A binder for this site on the archaeal large ribosomal subunit protein eL20 has to cover greasy side chains on helices and strands while accommodating the charged and polar groups among them. Burying the first kind is generally favorable, but burying the second without a partner is costly.

Target sequence: MKAFLVTGSFADPRKEQPFSIEMAAEDEASVREKTLSTIGSRHKMKRWQIKIDKVEEIPADKVESHLVKYQIGA

Starting antibody Fv: VH: QVQLQQSGAELVRPGASVTLSCKASGYMFLFLDIHWVKQTPVHGLEWIGTIATFHDERAYNQKFKGKAILTAGKSSSTAYMELRSLTSEDSAVYYCTGQNRHDYYWGQGTLVTVSA VL: DVVMTQTPLSLPVSLGDQASISCRSSQSLLDSYGNTYLHWYLQKPGQSPNLLIYKVSNRYSGVPDRFSGSGSGTDFTLKISRVEAEDLGVYFCSQSLGIDTTFGGGTKLEIK

Backbone model:
């Protein structure tokens, strides 16, 4: 498992909402899909309304989420 | 601004279960990790467990495995903690706290009293 | 479990005094990447705890600069340069090095 940081934004309701989330996953593709599906279901958004600015693998010492740090074995 | 509102005080009988709630106001609930903390005069502050609401993934303090069950209603912006098989030792104030990168918030606490 | 020991348990002060609170961990809180996972909270009377200092010495947003944290390894100190009435309450240290977060027993800062 690797740690990823995802940054982006989405429109909800009428203004852009920035987001940043840490995630344990095997690869970038699964991170992107999980981000899109989770935001879409929670805010009833289509995928084109969700902008992912960056997906970045981060080293364990930069992980701030206690749960993600546990999941990657750090 | 994110605020965490916890459910009201509970008076319950030994052997019963109770479910406490922690509702976030604002858009940030999806991106919070929610931690649950027990406070008693005897033991002070004890971490119970954490739920990453985005992932619906959990980690528990080993001491509370089997006692506490953490869930989240992603669309309702509410985290839940079920306490099972209550005893008098479960009488405490229970807090939820919310965390994302560099933001930390605490709920007001819920008093649980277990009484015959 | 990492045991967190705070001293003193009670710290009576006059307003304007300097206060110093010690926290000791049963093992080093330094990870292999150079981060030290020691934090300080204040619980004011009738309120929930609030974060003051994270990772030894970093003041959380809105925390006055009269609060400072220091230390390394297993020994840590919180200092208040001039105690004000709003600083009264119980101070807790905590560690988050592993998955199991643990807290110190608390130090009550009160008027003598």
């Amino acid at each position: 498992m690797k740690a990823f940081l995802v940054t982006g934004s989405f429109a909800d309701p009428r203004k852009e909402q920035p987001f940043s989330i840490e995630m344990a996953a095997e690869d970038e593709a699964s991170v992107r899909e999980k981000t899109l599906s989770t935001i879409g279901s929670r805010h009833k958004m289509k995928r084109w309304q969700i902008k992912i600015d960056k997906v970045e693998e981060i080293p364990a010492d930069k992980v701030e989420s206690h749960l993600v740090k546990y999941q990657i074995g750090a | 601004q994110v605020q965490l509102q916890q459910s009201g005080a509970e008076l319950v009988r030994p052997g019963a279960s109770v479910t406490l709630s922690c509702k976030a106001s604002g858009y940030m609930f999806l991106f919070l990790d929610i931690h649950w903390v027990k406070q008693t005069p005897v033991h002070g502050l004890e971490w119970i467990g954490t739920i990453a609401t985005f992932h619906d993934e959990r980690a528990y303090n080993q001491k509370f495995k089997g006692k506490a069950i953490l869930t989240a209603g992603k669309s309702s912006s509410t985290a839940y903690m079920e306490l099972r098989s209550l005893t008098s030792e479960d009488s405490a104030v229970y807090y939820c706290t919310g965390q994302n990168r560099h933001d930390y918030y605490w709920g007001q606490g819920t008093l649980v009293t277990v009484s015959a | 479990d990492v045991v967190m020991t705070q001293t003193p348990l009670s710290l009576p002060v006059s307003l304007g005094d300097q206060a110093s609170i010690s926290c000791r961990s049963s093992q080093s809180l330094l990870d292999s990447y150079g981060n030290t996972y020691l934090h300080w909270y204040l619980q004011k009377p009738g309120q929930s705890p609030n974060l003051l200092i994270y990772k030894v010495s970093n003041r959380y947003s809105g925390v006055p600069d009269r609060f400072s944290g220091s230390g390394s390894g297993t020994d840590f100190t919180l200092k208040i340069s001039r105690v004000e009435a709003e600083d009264l309450g119980v101070y807790f240290c905590s560690q988050s090095l592993g998955i199991d977060t643990t807290f110190g027993g608390g130090t009550k800062l009160e008027i003598k």

Every structure and every verdict on binding here is computed, not measured. H: and L: mark the antibody's heavy and light chains, numbered sequentially along each, and residues without a prefix belong to the target. Each mutant is compared with the parent, the best design so far.

## Mutant 1: CDR-H2 and CDR-L1

Q: Could R to K at position H:58, A to G at H:59 and Y to F at L:33 weaken the interaction?

A: Yes, it is predicted to weaken. In the parent, H:R58 and H:A59 graze L67, while L:Y33 rests against A60 and D61. The mutant cannot be placed reliably, so its contacts offer no explanation.

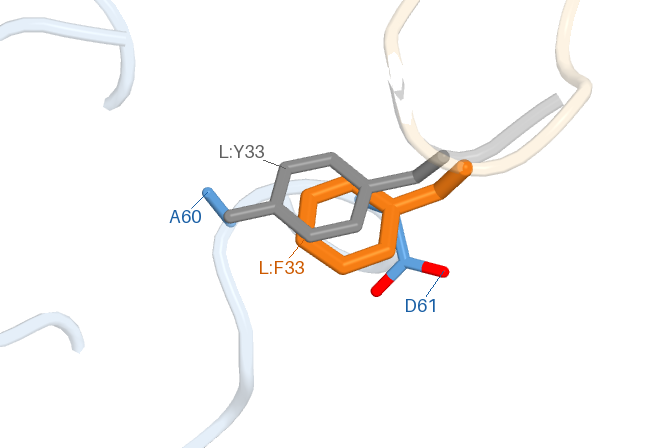
Y to F at L:33, overlaid on the parent's pose near A60 and D61, with the old side chain gray, the new one orange and target residues blue. The close-ups each come from a single predicted structure, whose polar contacts are dashed; only those that persist from model to model count as bonds in the text.

## Mutant 2: CDR-H3

Q: With Q to R at position H:99, does the antibody hold on as well as before?

A: Yes, and it is predicted to hold better, becoming the parent. Glutamine brushes E64, and arginine brushes both E64 and H66. A positive charge near acidic E64 may help, though no salt bridge appears.

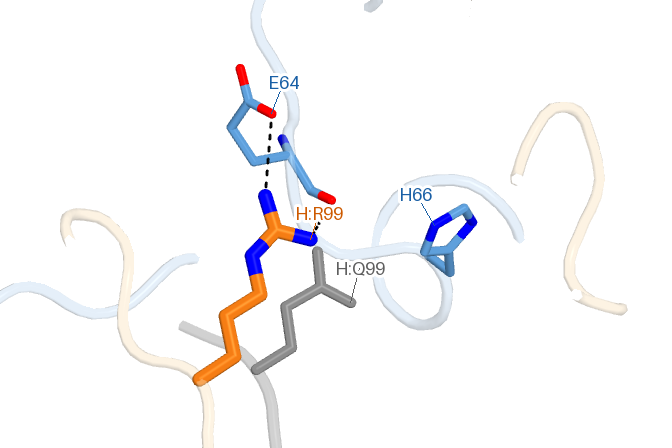
Q to R at H:99, with E64 and H66.

## Mutant 3: CDR-H1

Q: Might F to L at position H:29 be expected to give poorer binding?

A: No, predicted binding improves, and the mutation stays. Neither side chain steadily touches the target, and H:F54 loses contact with T35, so the contacts do not explain the gain.

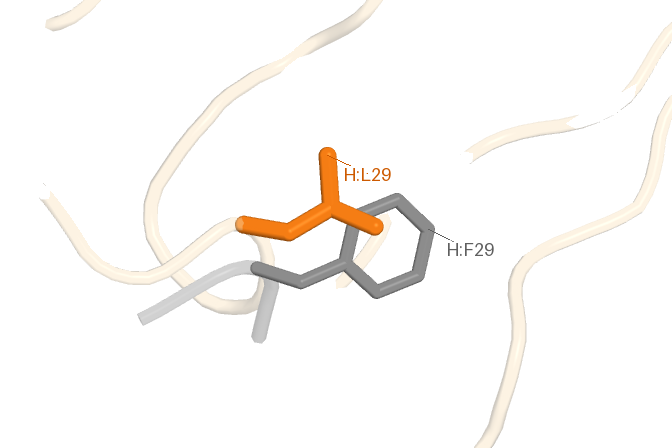
F to L at H:29, with no target residue close enough to draw.

## Mutant 4: CDR-H2

Q: Could E to V at position H:57 weaken the interaction?

A: Unlikely; it is predicted to strengthen it, and valine is kept. Both residues lie against L67, but valine probably suits that greasy neighbor better than a carboxylate, which prefers water.

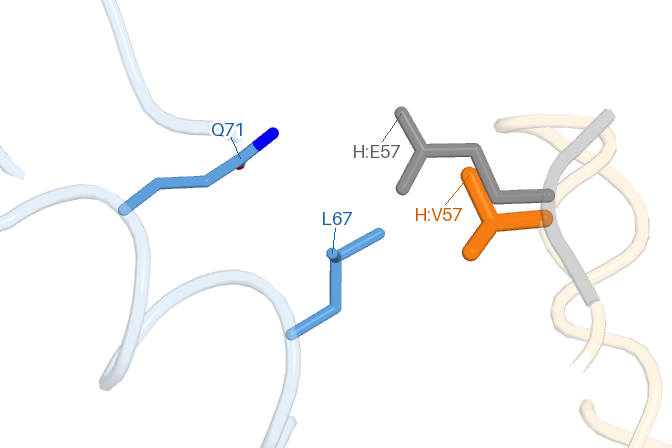
E to V at H:57, with L67 and Q71.

## Mutant 5: CDR-L3

Q: Does the mutant with S to D at position L:96 grip as well as the parent?

A: Yes, about as well in the prediction, so the parent stays. Both residues hydrogen-bond to H66 through their own backbone, which needs no particular side chain.

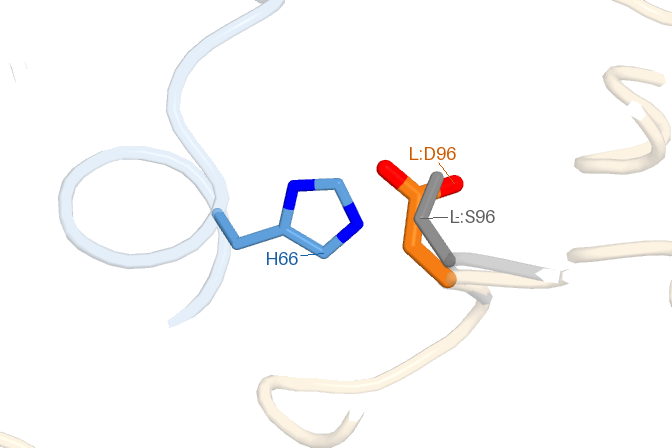
S to D at L:96, with H66.

## Mutant 6: CDR-H2

Q: Might F to I at position H:54 make a poorer binder?

A: Yes, poorer binding is expected. Isoleucine still meets I21, M23 and T38, but H:T53 loses its backbone hydrogen bond to R42, and H:H55 loses its bond to the E22 backbone. The broad ring may fill this patch better and steady the loop.

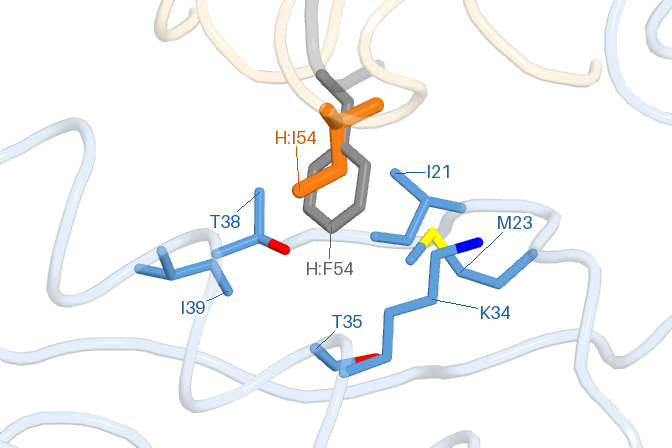
F to I at H:54, with I21, M23, T38 and nearby residues.

## Mutant 7: CDR-H1 and CDR-H2

Q: Could M to S at position H:28 and T to D at H:53 loosen the complex?

A: Unlikely; predicted binding strengthens, and both carry forward. H:S28 trades methionine's packing against F10 and H43 for a hydrogen bond to H43. H:D53 replaces a backbone hydrogen bond to R42 with a salt bridge, while H:D56 loses its own bridge to that arginine. Either mutation could be responsible.

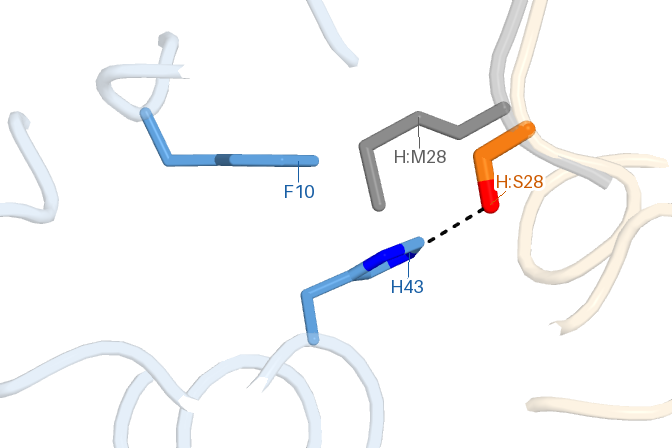
M to S at H:28, with F10 and H43.

## Mutant 8: CDR-H1, CDR-H2 and CDR-L3

Q: After D to E at position H:33, R to T at H:58 and S to D at L:96, does the grip hold?

A: Yes, it is predicted to tighten, making this the parent. The longer H:E33 hydrogen-bonds to S65, which aspartate only skimmed. L:D96 keeps the backbone bond and now leans on H66, while H:58 makes no steady contact either way. The L:96 change was neutral alone, hinting that the heavy-chain mutations matter more.

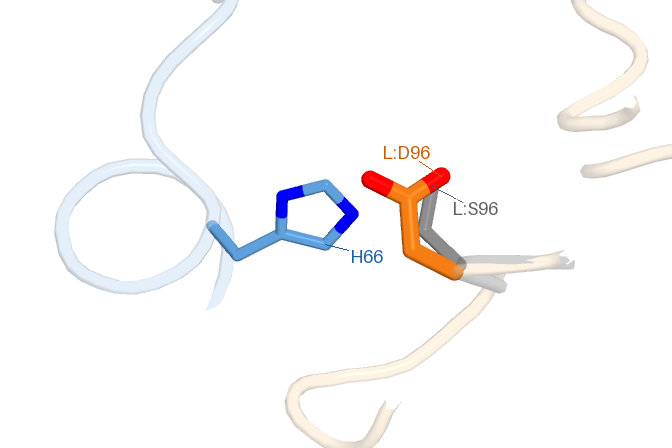
S to D at L:96, with H66.

## Mutant 9: CDR-H3 and CDR-L1

Q: Might H to K at position H:102, D to K at H:103 and L to V at L:30 reduce binding?

A: No, better binding is expected, and all three stay. H:K102 forms a salt bridge with E64 where histidine had no steady contact, and H:N100 gains hydrogen bonds to S20. The other two positions remain off the target. The charge pair is a plausible cause, but is not tested alone.

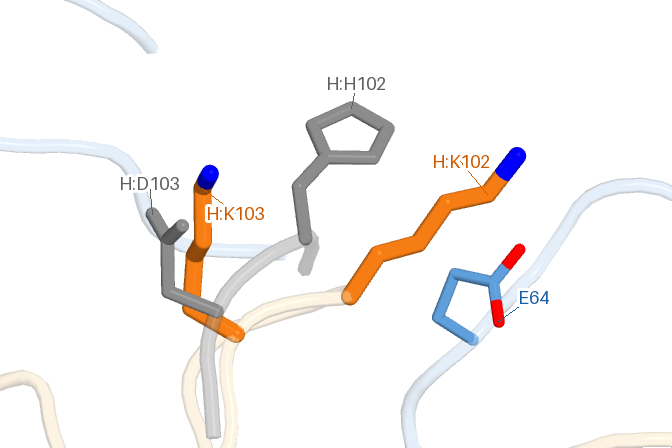
H to K at H:102 and D to K at H:103, with E64.

## Mutant 10: CDR-H1, CDR-H3 and CDR-L1

Q: Could E to Y at position H:33, R to V at H:101 and D to M at L:31 weaken the interaction?

A: Yes, predicted binding falls sharply. H:Y33 keeps the bond to S65 and adds contact with L67, but short H:V101 only grazes L5 and E22, which arginine lay against. L:M31 gives up the salt bridge to K69, and H:N100 loses its bonds to S20. Removing charged partners for E22 and K69 may be the main cost.

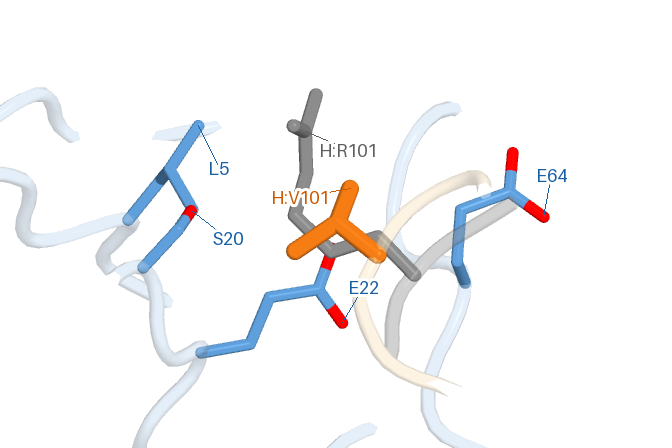
R to V at H:101, with L5, S20, E22 and E64.

## Mutant 11: CDR-H3 and CDR-L3

Q: With N to Q at position H:100 and D to S at L:96, does the antibody hold on as well?

A: Yes, predicted binding is similar, and the parent stays. Glutamine loses asparagine's hydrogen bonds to S20, while serine swaps packing on H66 for an extra hydrogen bond to it. The S20 bonds may be dispensable, or their loss offset.

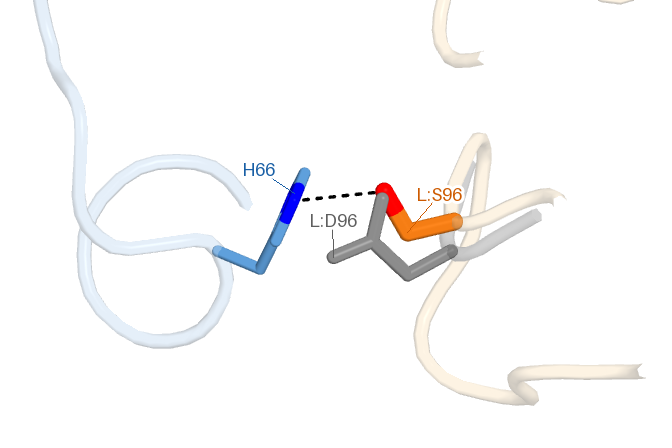
D to S at L:96, with H66.

## Mutant 12: CDR-H1, CDR-L2 and CDR-L3

Q: Might L to F at position H:30, K to R at L:55 and L to T at L:97 bind more poorly?

A: Yes, poorer binding is expected. H:F30 keeps leucine's contacts with T38, I39 and R42 and adds H43, but H:S28 loses its hydrogen bond to H43. L:R55 preserves the salt bridge to E64, and L:97 still just brushes H66. The ring may crowd its neighbors, though the three effects cannot be separated.

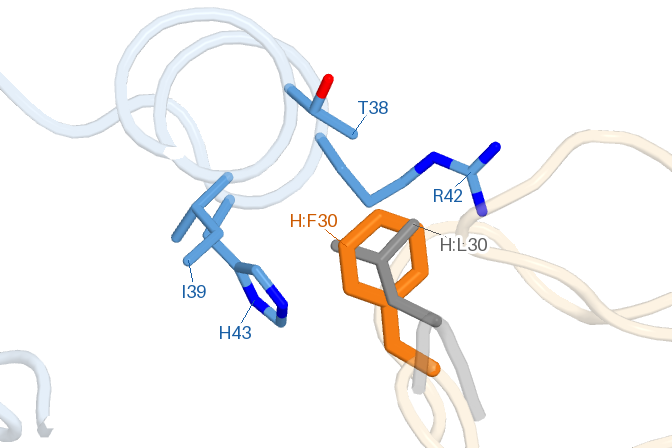
L to F at H:30, with T38, I39, R42 and H43.

## Mutant 13: CDR-L1

Q: Could Y to N at position L:33 and Y to W at L:37 loosen the complex?

A: Unlikely; predicted binding stays similar, so neither is adopted. L:N33 keeps A60 and D61 but loses A74. L:W37 still touches H66 and rests on K69 instead of hydrogen-bonding to it. New salt bridges from H:D56 to K34 and R42 may compensate.

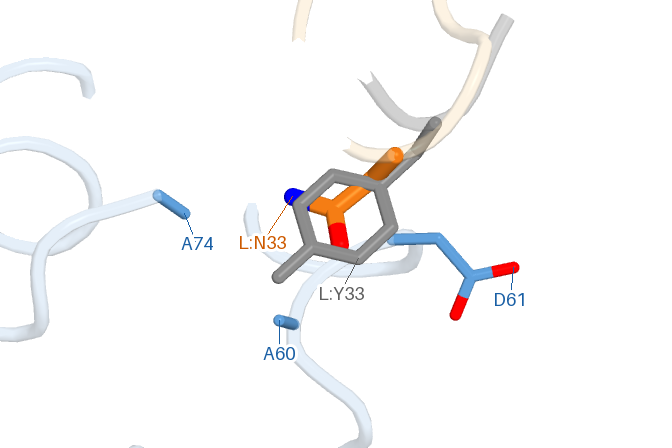
Y to N at L:33, with A60, D61 and A74.

## Mutant 14: CDR-L3

Q: With only D to S at position L:96, does the grip hold?

A: Yes, about equally in the prediction, leaving the parent in place. Serine again exchanges packing for a second hydrogen bond to H66. The backbone bond persists, probably explaining why either residue serves.

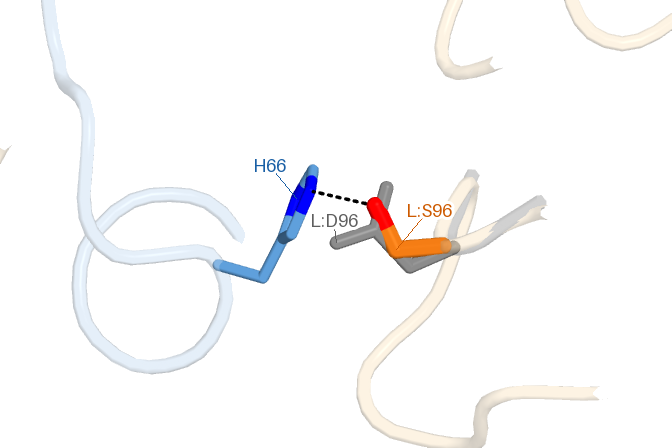
D to S at L:96, with H66.

## Mutant 15: CDR-H1 and CDR-L1

Q: Might F to L at position H:31 and Y to T at L:33 reduce binding?

A: Yes, it is expected to drop. H:F31 spans F10, F19, I21 and I39, whereas leucine reaches only F19 and I21. L:T33 loses A74, but so did asparagine in mutant 13 without evident cost, making the missing H:31 ring the likelier cause.

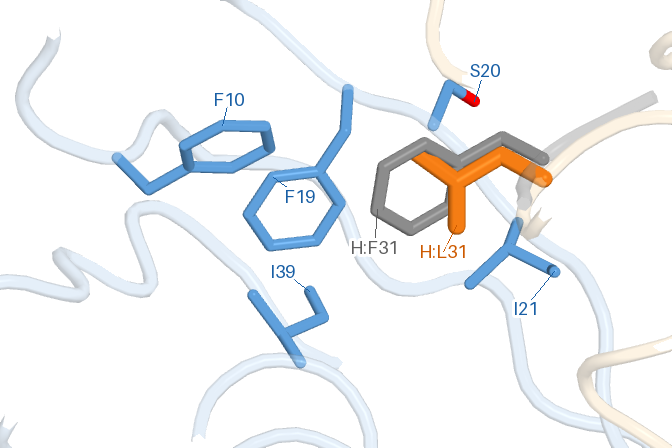
F to L at H:31, with F10, F19, I21 and I39.

## Mutant 16: CDR-H2, CDR-L1 and CDR-L2

Q: Could H to F at position H:55, Y to T at L:37 and K to H at L:55 weaken the interaction?

A: Yes, weakening is predicted. H:F55 keeps M23 and L67 and adds I21, but cannot make histidine's hydrogen bond to the E22 backbone. L:T37 falls short of H66 and K69, and L:H55 loses the salt bridge to E64. Any of these losses could contribute.

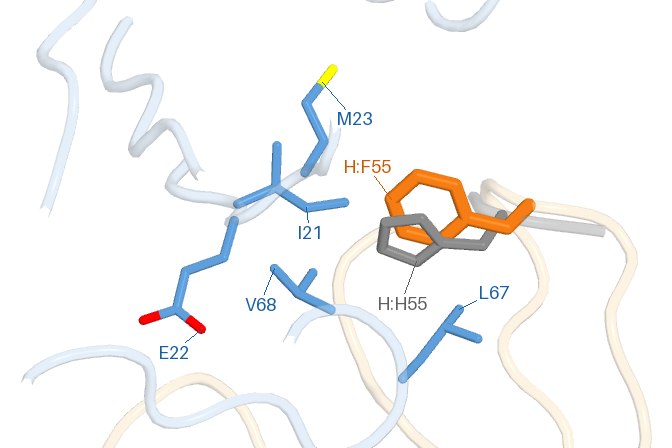
H to F at H:55, with I21, E22, M23 and L67.

## Mutant 17: CDR-H1

Q: With L to H at position H:30, does the antibody hold on as well as before?

A: No, it is predicted to hold less well. Histidine keeps R42 and gains H43 but abandons T38 and I39. Together with mutant 12, this suggests that leucine's branched, nonpolar shape fits this helix better than a ring.

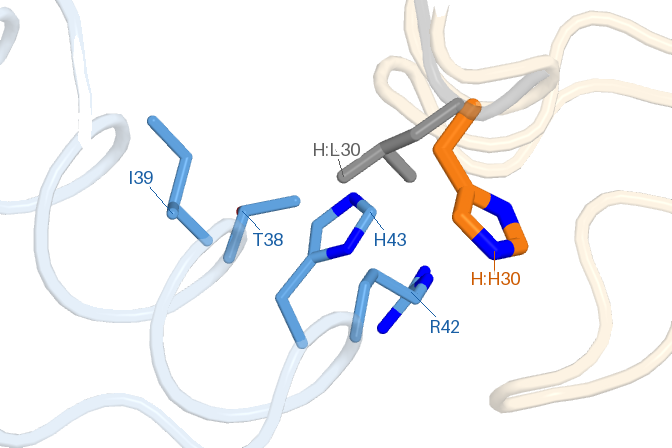
L to H at H:30, with T38, I39, R42 and H43.

## What the target wants

The best design is mutant 9, which accumulates the mutations of mutants 2, 3, 4, 7, 8 and 9 and is predicted to bind far better than the start.

Final sequence: VH: QVQLQQSGAELVRPGASVTLSCKASGYSLLFLEIHWVKQTPVHGLEWIGTIADFHDVTAYNQKFKGKAILTAGKSSSTAYMELRSLTSEDSAVYYCTGRNRKKYYWGQGTLVTVSA VL: DVVMTQTPLSLPVSLGDQASISCRSSQSLVDSYGNTYLHWYLQKPGQSPNLLIYKVSNRYSGVPDRFSGSGSGTDFTLKISRVEAEDLGVYFCSQDLGIDTTFGGGTKLEIK

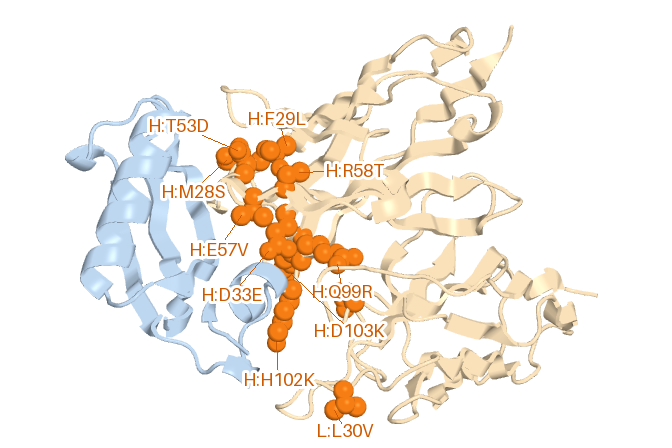
The final complex, with the target pale blue, the binder pale orange and side chains that differ from the start as orange spheres.

The predictions favor a hydrophobic center: phenylalanines at H:31 and H:54 over the patch around I21, leucine at H:30 against T38 and I39, and valine at H:57 on L67.

Around it, they favor complementary charges: H:R99, H:K102 and L:K55 near E64, H:R101 along E22, H:D53 at R42 and L:D31 at K69. Hydrogen bonds run from H:S28 to H43, H:E33 to S65 and H:H55 to the E22 backbone. Most of this polar evidence comes from combined mutations, so individual contributions are uncertain.

L:96 accepts serine or aspartate, and L:37 seems to tolerate another large aromatic. The predictions argue against shrinking the central phenylalanines, putting a ring at H:30, or stripping the target's charged residues of their partners.